The surface this binder covers lies on a bacterial type II toxin-antitoxin system HicB family antitoxin. It consists of a helix with a hydrophobic patch flanked by glutamates, a short loop, and the edge and face of a β-sheet. Every structure here is computed, and every verdict on binding comes from a prediction about the interface, not a measurement.

Target: MDYVAKVSREGSQWLVEFPDCPGCATYGNSKAEAQAMAKEALDLWLESELAHGAVPPRPAYDSAKGWRITVEITLAMAIQLRWLREDRNLTQGQLAKMAGVSQQQIAKLERPGGNPTVKTLDAVGKALGMRFTGMFQAA

Starting minibinder, 83 residues: MSSEEGQKELIELVEYLLREMHSKEDVKESKMELLRFFSKIEDKEDLQLVIRMFKEYLDRITDEDLRKFALNQVPVRERRLKR

The two are predicted to dock like this:
Amino acid sequence: MDYVAKVSREGSQWLVEFPDCPGCATYGNSKAEAQAMAKEALDLWLESELAHGAVPPRPAYDSAKGWRITVEITLAMAIQLRWLREDRNLTQGQLAKMAGVSQQQIAKLERPGGNPTVKTLDAVGKALGMRFTGMFQAA
Amino acid sequence: MSSEEGQKELIELVEYLLREMHSKEDVKESKMELLRFFSKIEDKEDLQLVIRMFKEYLDRITDEDLRKFALNQVPVRERRLKR
């Protein structure tokens, strides 16, 4: 799950903003530093939205000149499950009942830092009418 | 434009935030609160005040990771003042 950063330069400085994430911004004194700071800022911004009860915005901004920044995988999974549940107008309790798991298990999946089993992800995905297809890909 | 009463409340909030960052008990949480705080400031005069206060306190942040993160937020927000 990726968001595109809008990047601009001021001399040796690289300014990075996320149009989909209002106020999520940073900078660096090199391209490599700016990319690292952008990754950190994006993950922090998205986790903060979840922690304050908001539904994170979906990536919509795209630009060939922008940087594609990948969200930390446990945070990305939590956000994606939140989106899928919200789209179906389901409570956590309703989804838990459909998937044959506890409501506490759903709540934990919708927070970053979760370590669910593949079987749990499969069961939740099926309850949402989705297939979980975890595949390794070259970097 | 913010009112005098609104600016007093903002100053108190910034002072509270800076005290929490000085404690260093949770660097990640401090970064999240700082980023959230800056991202929600819409008034340019409020932003200018907040930036000035942060610049005065940056060398009091003993955690180098947190200080670097805070330093990286200031120039991005200063650019917004020029727009």

The binder's second helix sets Met32 and Leu35 against the target helix, with Lys28, Lys31 and Arg36 pairing with its glutamates. The binder's fourth helix runs along the sheet, where Asn72, Gln73 and Arg77 hydrogen-bond to the target backbone. Each round starts from the best design so far, and only improvements carry forward.

What does L35F/R77K do to the starting design?

Prediction: Computed binding goes down. Phe35 keeps leucine's contacts with target Ala41, Leu44 and Trp45, and Lys77 still bonds to the backbone of target Gly23. Neighbouring contacts disappear, including Arg36's salt bridge to target Glu49, perhaps because the bulky ring shifts the second helix.

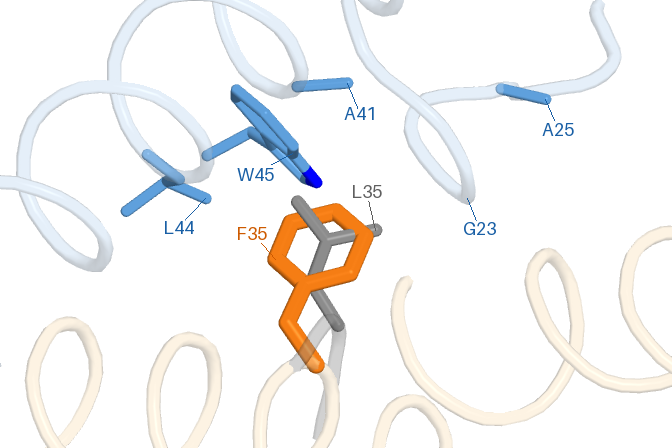
L35F, with the old side chain gray, the new one orange, and target residues including Ala41, Leu44 and Trp45 blue. In every panel, a dashed line is a polar contact in that particular model; the discussion ignores those that don't recur across predictions.

How does E29Q/L49I fare?

Prediction: The modelled interface improves, and both changes carry forward. Neither position, in the second and third helices, steadily touches the target before or after. Removing a negative charge may suit this acidic surface, but the contacts do not explain the gain.

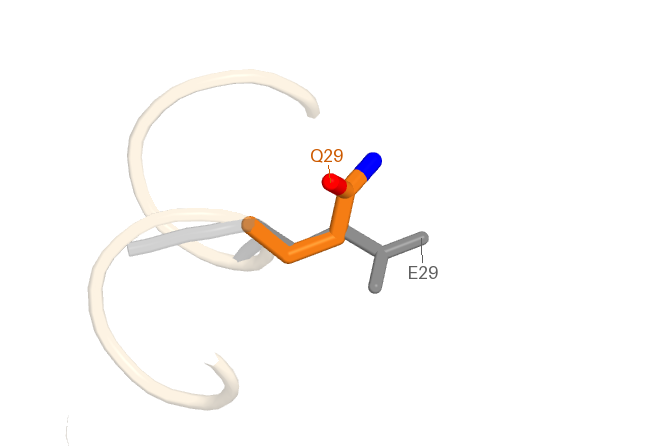
E29Q, with no target residue close enough to draw.

What follows from S39H/P75W?

Prediction: A large predicted loss. Binder Ser39 bonds to the backbone of Gly23 in the target loop, whereas histidine bonds to Pro22. On the fourth helix, Trp75 keeps proline's contact with target Tyr27 and adds Gln13. Either larger side chain could be disturbing the fit.

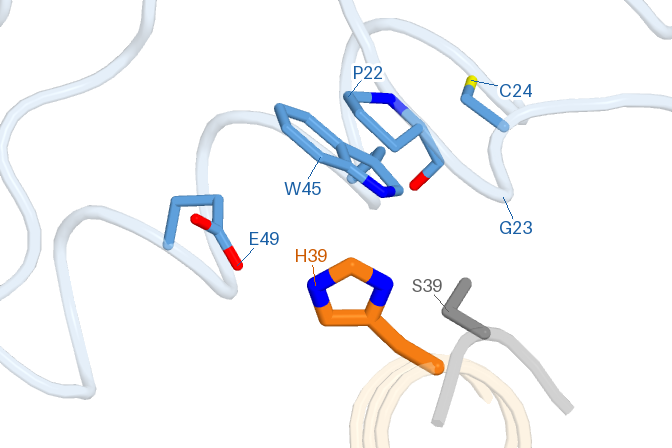
S39H beside target Pro22, Gly23 and Trp45.

And if the changes are L35M/R79H?

Prediction: This is expected to be a much weaker binder. Met35 trades target Leu44 for Ala41 while keeping Trp45. His79 hydrogen-bonds to target Glu10 but lacks arginine's salt bridge there and its bond to Ser8. The two effects cannot be separated.

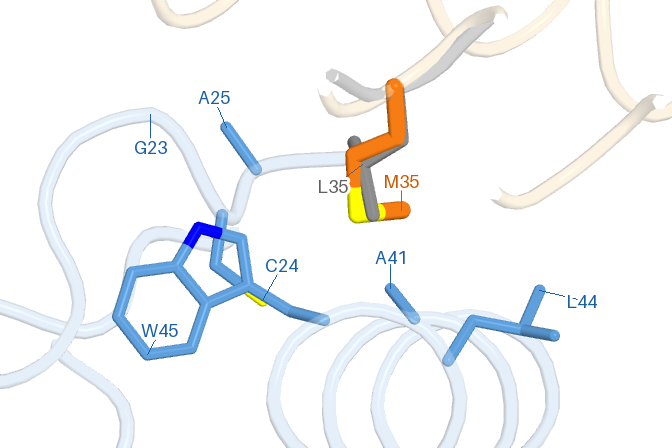
L35M with target Ala41, Leu44 and Trp45.

Where does F69M/R77Y lead?

Prediction: The modelled interface deteriorates. On the fourth helix, Phe69 rests against target Glu40 and Leu44, which methionine only grazes. Tyr77 loses arginine's bond to the backbone of target Gly23, so both packing and a polar anchor appear to suffer.

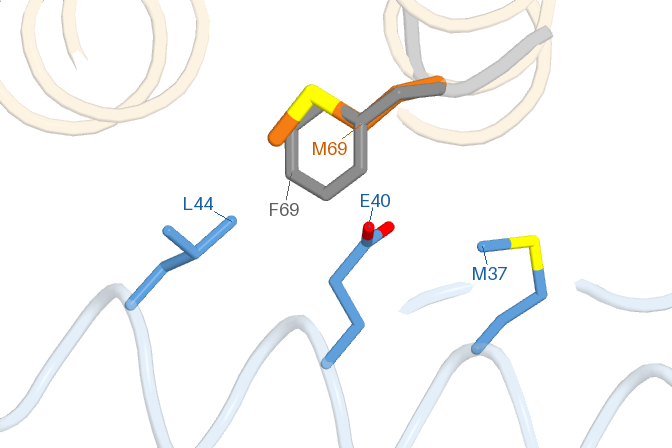
F69M with target Met37, Glu40 and Leu44.

What should we expect of R36N/S39A?

Prediction: Computed binding goes down sharply. Arg36 pairs with target Glu49 and lies against His52, while the shorter asparagine scarcely reaches Ser48 and His52. Ala39 still touches target Gly23 but has no hydroxyl to bond with its backbone.

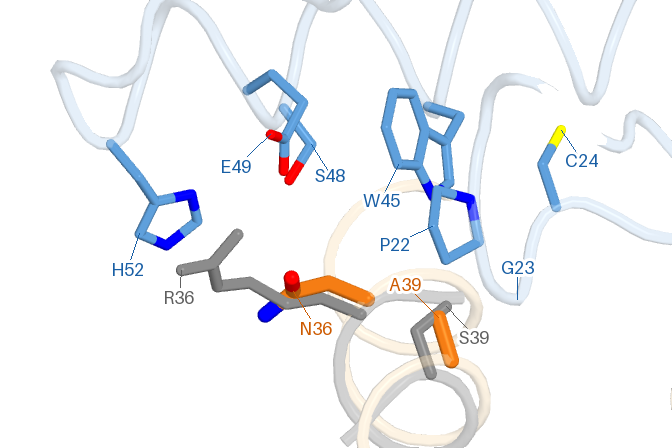
R36N/S39A with target Gly23, Glu49 and His52.

How about R36T/S39N at the same positions?

Prediction: The predicted loss is again large. Thr36 bonds to target Ser48 and touches His52, but cannot form the salt bridge. Asn39 meets target Gly23 without serine's hydrogen bond. Polarity alone seems insufficient; length and geometry probably matter too.

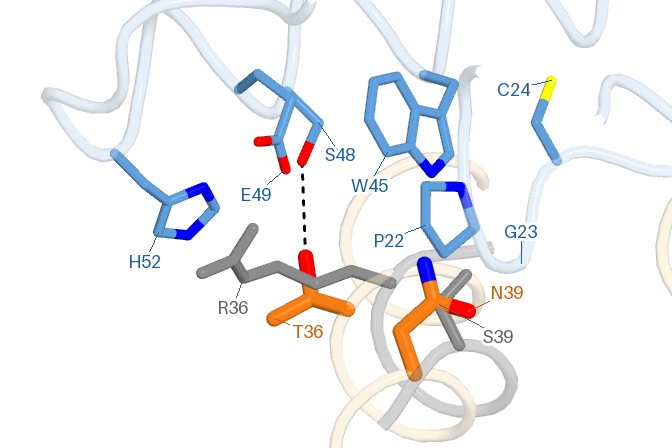
R36T/S39N with target Gly23, Ser48 and His52.

What happens with Q73S/R77Y?

Prediction: The pair is predicted to impair binding greatly. Gln73 and Arg77 bond to the target backbone at Ala25 and Gly23, and neither replacement holds a steady contact. Since the predicted loss is smaller when R77Y is paired with F69M, glutamine's reach to the strand edge probably matters.

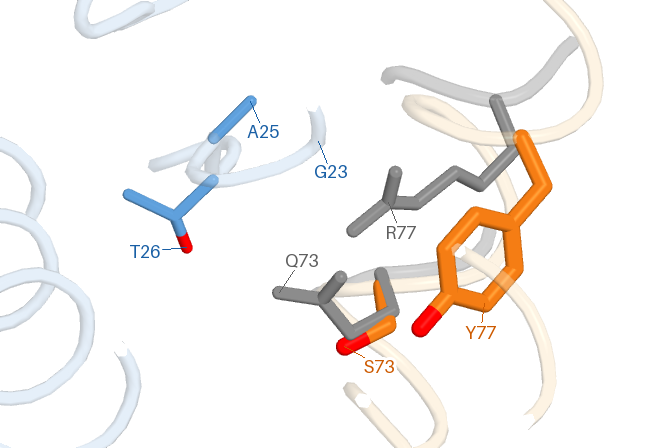
Q73S/R77Y with target Gly23, Ala25 and Thr26.

How does the interface respond to K31R/L35F?

Prediction: It deteriorates severely in the model. Arg31 keeps the positive charge and touches target Leu44, yet loses lysine's packing and salt bridge with Glu40. Phe35 covers target Ala41 as well as Leu44 and Trp45. Conserving a charge does not guarantee conserving its partner.

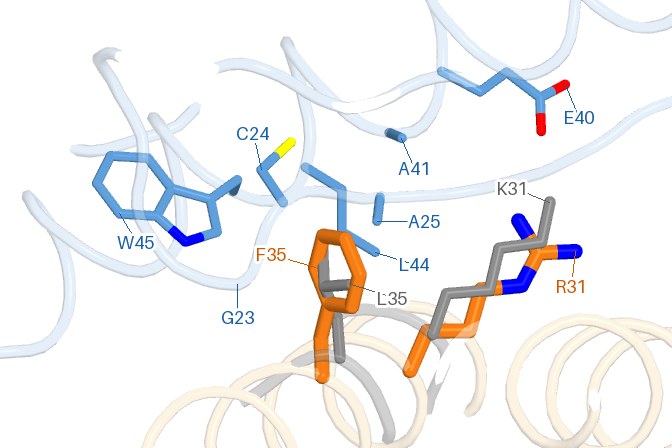
K31R/L35F with target Glu40, Leu44 and Trp45.

What comes of K28Y/K31D?

Prediction: A much weaker binder is expected. The original lysines pair with target Glu47 and Glu40. The variant cannot be placed reliably, so its contacts are unknown, but removing two positive charges and adding a negative one plausibly works against this acidic helix.

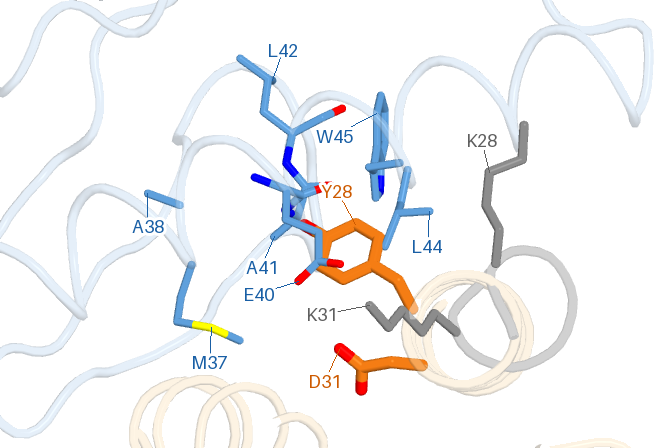
K28Y/K31D laid onto the earlier design's pose, with target Glu40, Ala41 and Leu44.

Which way does L35Y/L71V go?

Prediction: Computed binding falls. Tyr35 still touches target Leu44 and Trp45, but binder Lys31 and Met32 each lose some packing. Val71 gives up only a faint contact with target Tyr27. As with phenylalanine, a ring at position 35 may unsettle its neighbours.

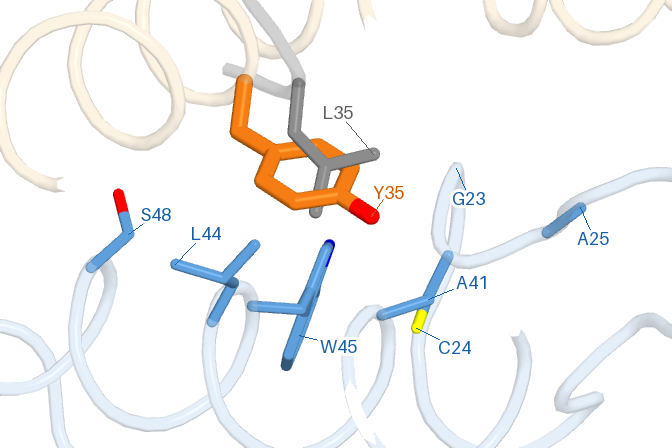
L35Y with target Ala41, Leu44 and Trp45.

What is the effect of K31M/N72Y?

Prediction: A large loss is predicted, and the variant's placement is too uncertain to read contacts from. Methionine cannot replace Lys31's salt bridge to target Glu40. Tyrosine may also be too bulky where Asn72 meets target Tyr27 and Met37.

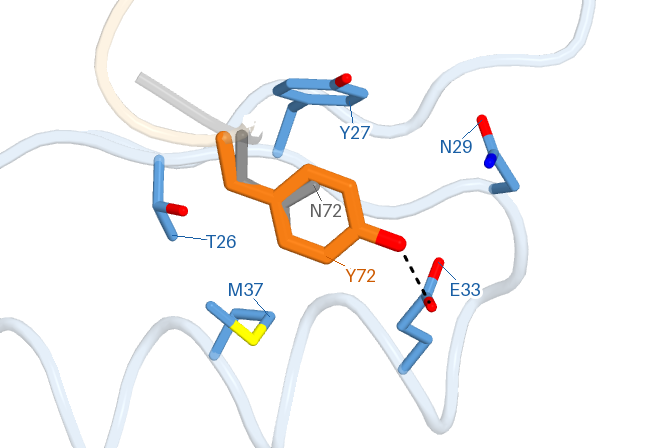
N72Y with target Thr26, Tyr27 and Met37.

What does a round with N72M/R79K bring?

Prediction: Computed binding is about the same, so neither change is kept. Met72 lies against target Tyr27 and Met37 without asparagine's backbone bond. Lys79 retains contacts with target Ser8, Glu10 and Leu15, but not the salt bridge. Those two polar interactions appear dispensable here.

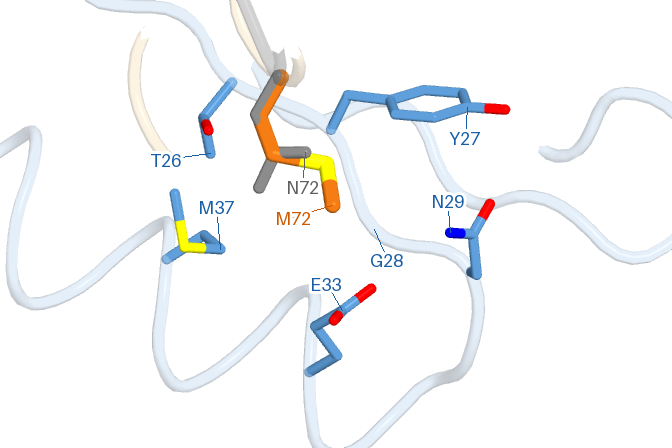
N72M with target Tyr27, Glu33 and Met37.

How would you call R36K/R77E?

Prediction: The modelled interface deteriorates greatly. Lys36 touches target His52 but no longer pairs with Glu49. Glu77 loses the bond to target Gly23, which makes chemical sense: a carboxylate cannot donate a hydrogen bond to a backbone carbonyl as arginine can.

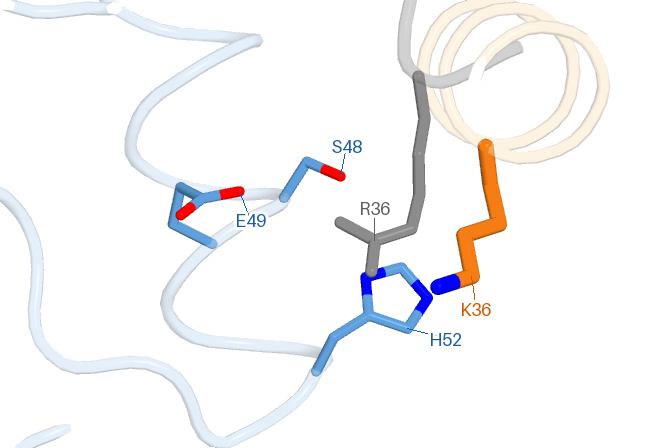
R36K with target Ser48, Glu49 and His52.

What about L13A/P75F?

Prediction: A predicted gain, and both changes join the best design so far. Position 13, in the first helix, has no steady target contact either way. Phe75 replaces proline against target Tyr27, and new hydrogen bonds appear, including Asn72 to target Thr26 and Arg79 to target Gln13, although binder Ser39's is lost. Aromatic packing and a more regular fourth helix could both help, but neither change is tested alone.

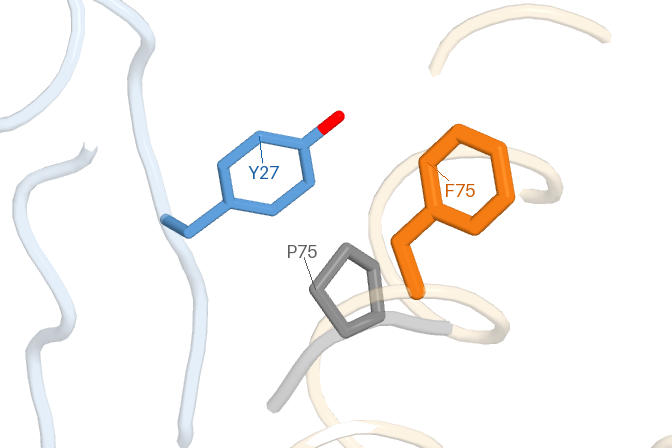
P75F beside target Tyr27.

Where does R36Y/R79V take the design?

Prediction: Computed binding holds roughly level, and the pair is not retained. Tyr36 lies against target His52 without arginine's hydrogen bonds or salt bridge. Val79 exchanges a bond to target Gln13 for packing against Glu10 and Leu15. Packing may be compensating for the missing polar contacts.

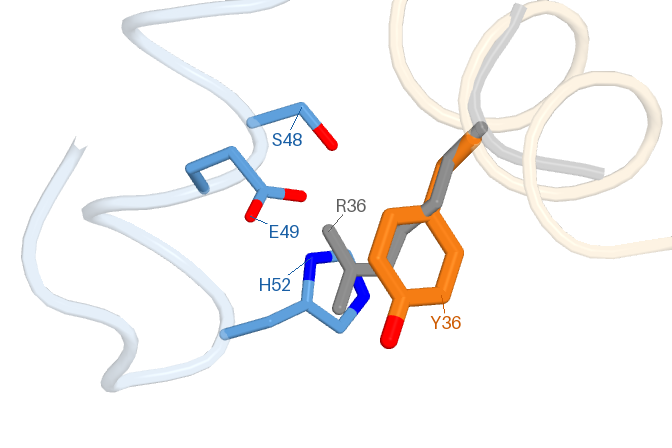
R36Y with target Ser48, Glu49 and His52.

How does L35K/S39D turn out?

Prediction: These changes are predicted to impair binding severely. Leu35 covers target Ala41, Leu44 and Trp45, of which lysine keeps only Trp45. Asp39 loses serine's contact with target Gly23, and binder Arg36 parts from target Ser48 and Glu49. A charge is probably costly to bury in the hydrophobic patch, and aspartate may be repelled by the acidic surface nearby.

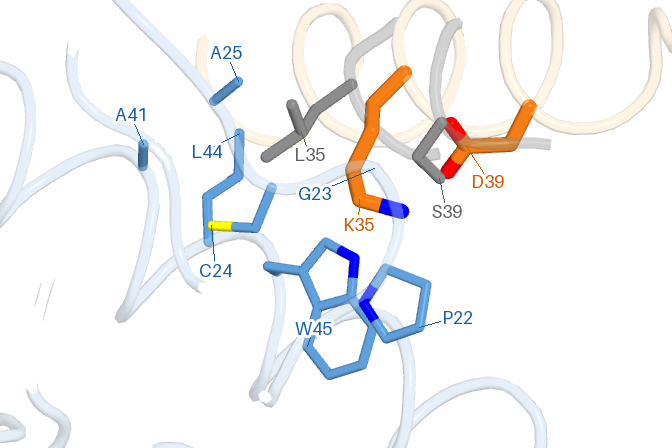
L35K/S39D with target Gly23, Ala41, Leu44 and Trp45.

What do we get from R19K/F38L?

Prediction: The modelled interface is essentially unchanged, and the best design so far stands. These positions, in the first and second helices, make no steady target contact with either the old or the new side chains.

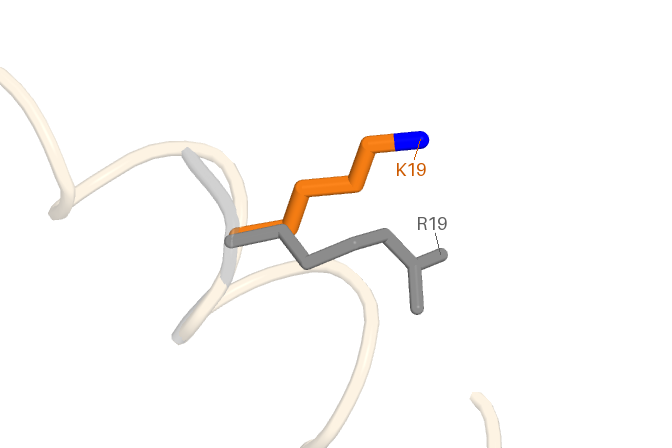
R19K, with no target residue close enough to draw.

The overall best design carries L13A/E29Q/L49I/P75F. Its interface is modelled with confidence, and it is expected to be a stronger binder than the starting design.

Final sequence: MSSEEGQKELIEAVEYLLREMHSKEDVKQSKMELLRFFSKIEDKEDLQIVIRMFKEYLDRITDEDLRKFALNQVFVRERRLKR

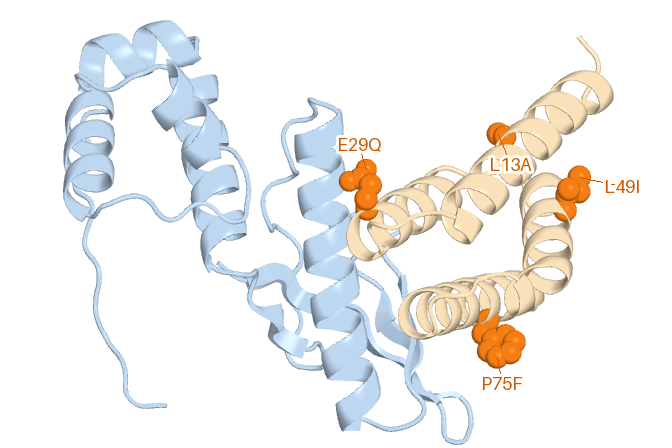
The whole final complex, with the target pale blue, the binder pale orange, and the side chains that differ from the start as orange spheres.

So what does this target want from a binder? Because the changes come in pairs, each position's role is an inference. Along the binder's second helix, the predictions favor a hydrophobic centre edged with positive charge: Leu35 on target Ala41, Leu44 and Trp45, with Met32 beside it, and Lys28 and Lys31 paired with target Glu47 and Glu40. At position 36 they favor arginine, which reaches target Ser48, Glu49 and His52, although tyrosine is tolerated alongside R79V. At position 39, a small serine suits the target loop better than any replacement tried.

Along the fourth helix, the predictions favor Phe69 against target Glu40 and Leu44, Phe75 against target Tyr27, and the long hydrogen-bond donors Gln73 and Arg77 reaching the target backbone at Ala25 and Gly23. Binder positions 72 and 79 appear to allow some latitude.

The predictions weigh against rings or charges at position 35, acidic side chains at 31, 39 or 77, and short ones at 36 or 73. Even mild swaps such as K31R, L35M and R36K appear in pairs with large predicted losses, which suggests that reach and shape matter here along with chemical class.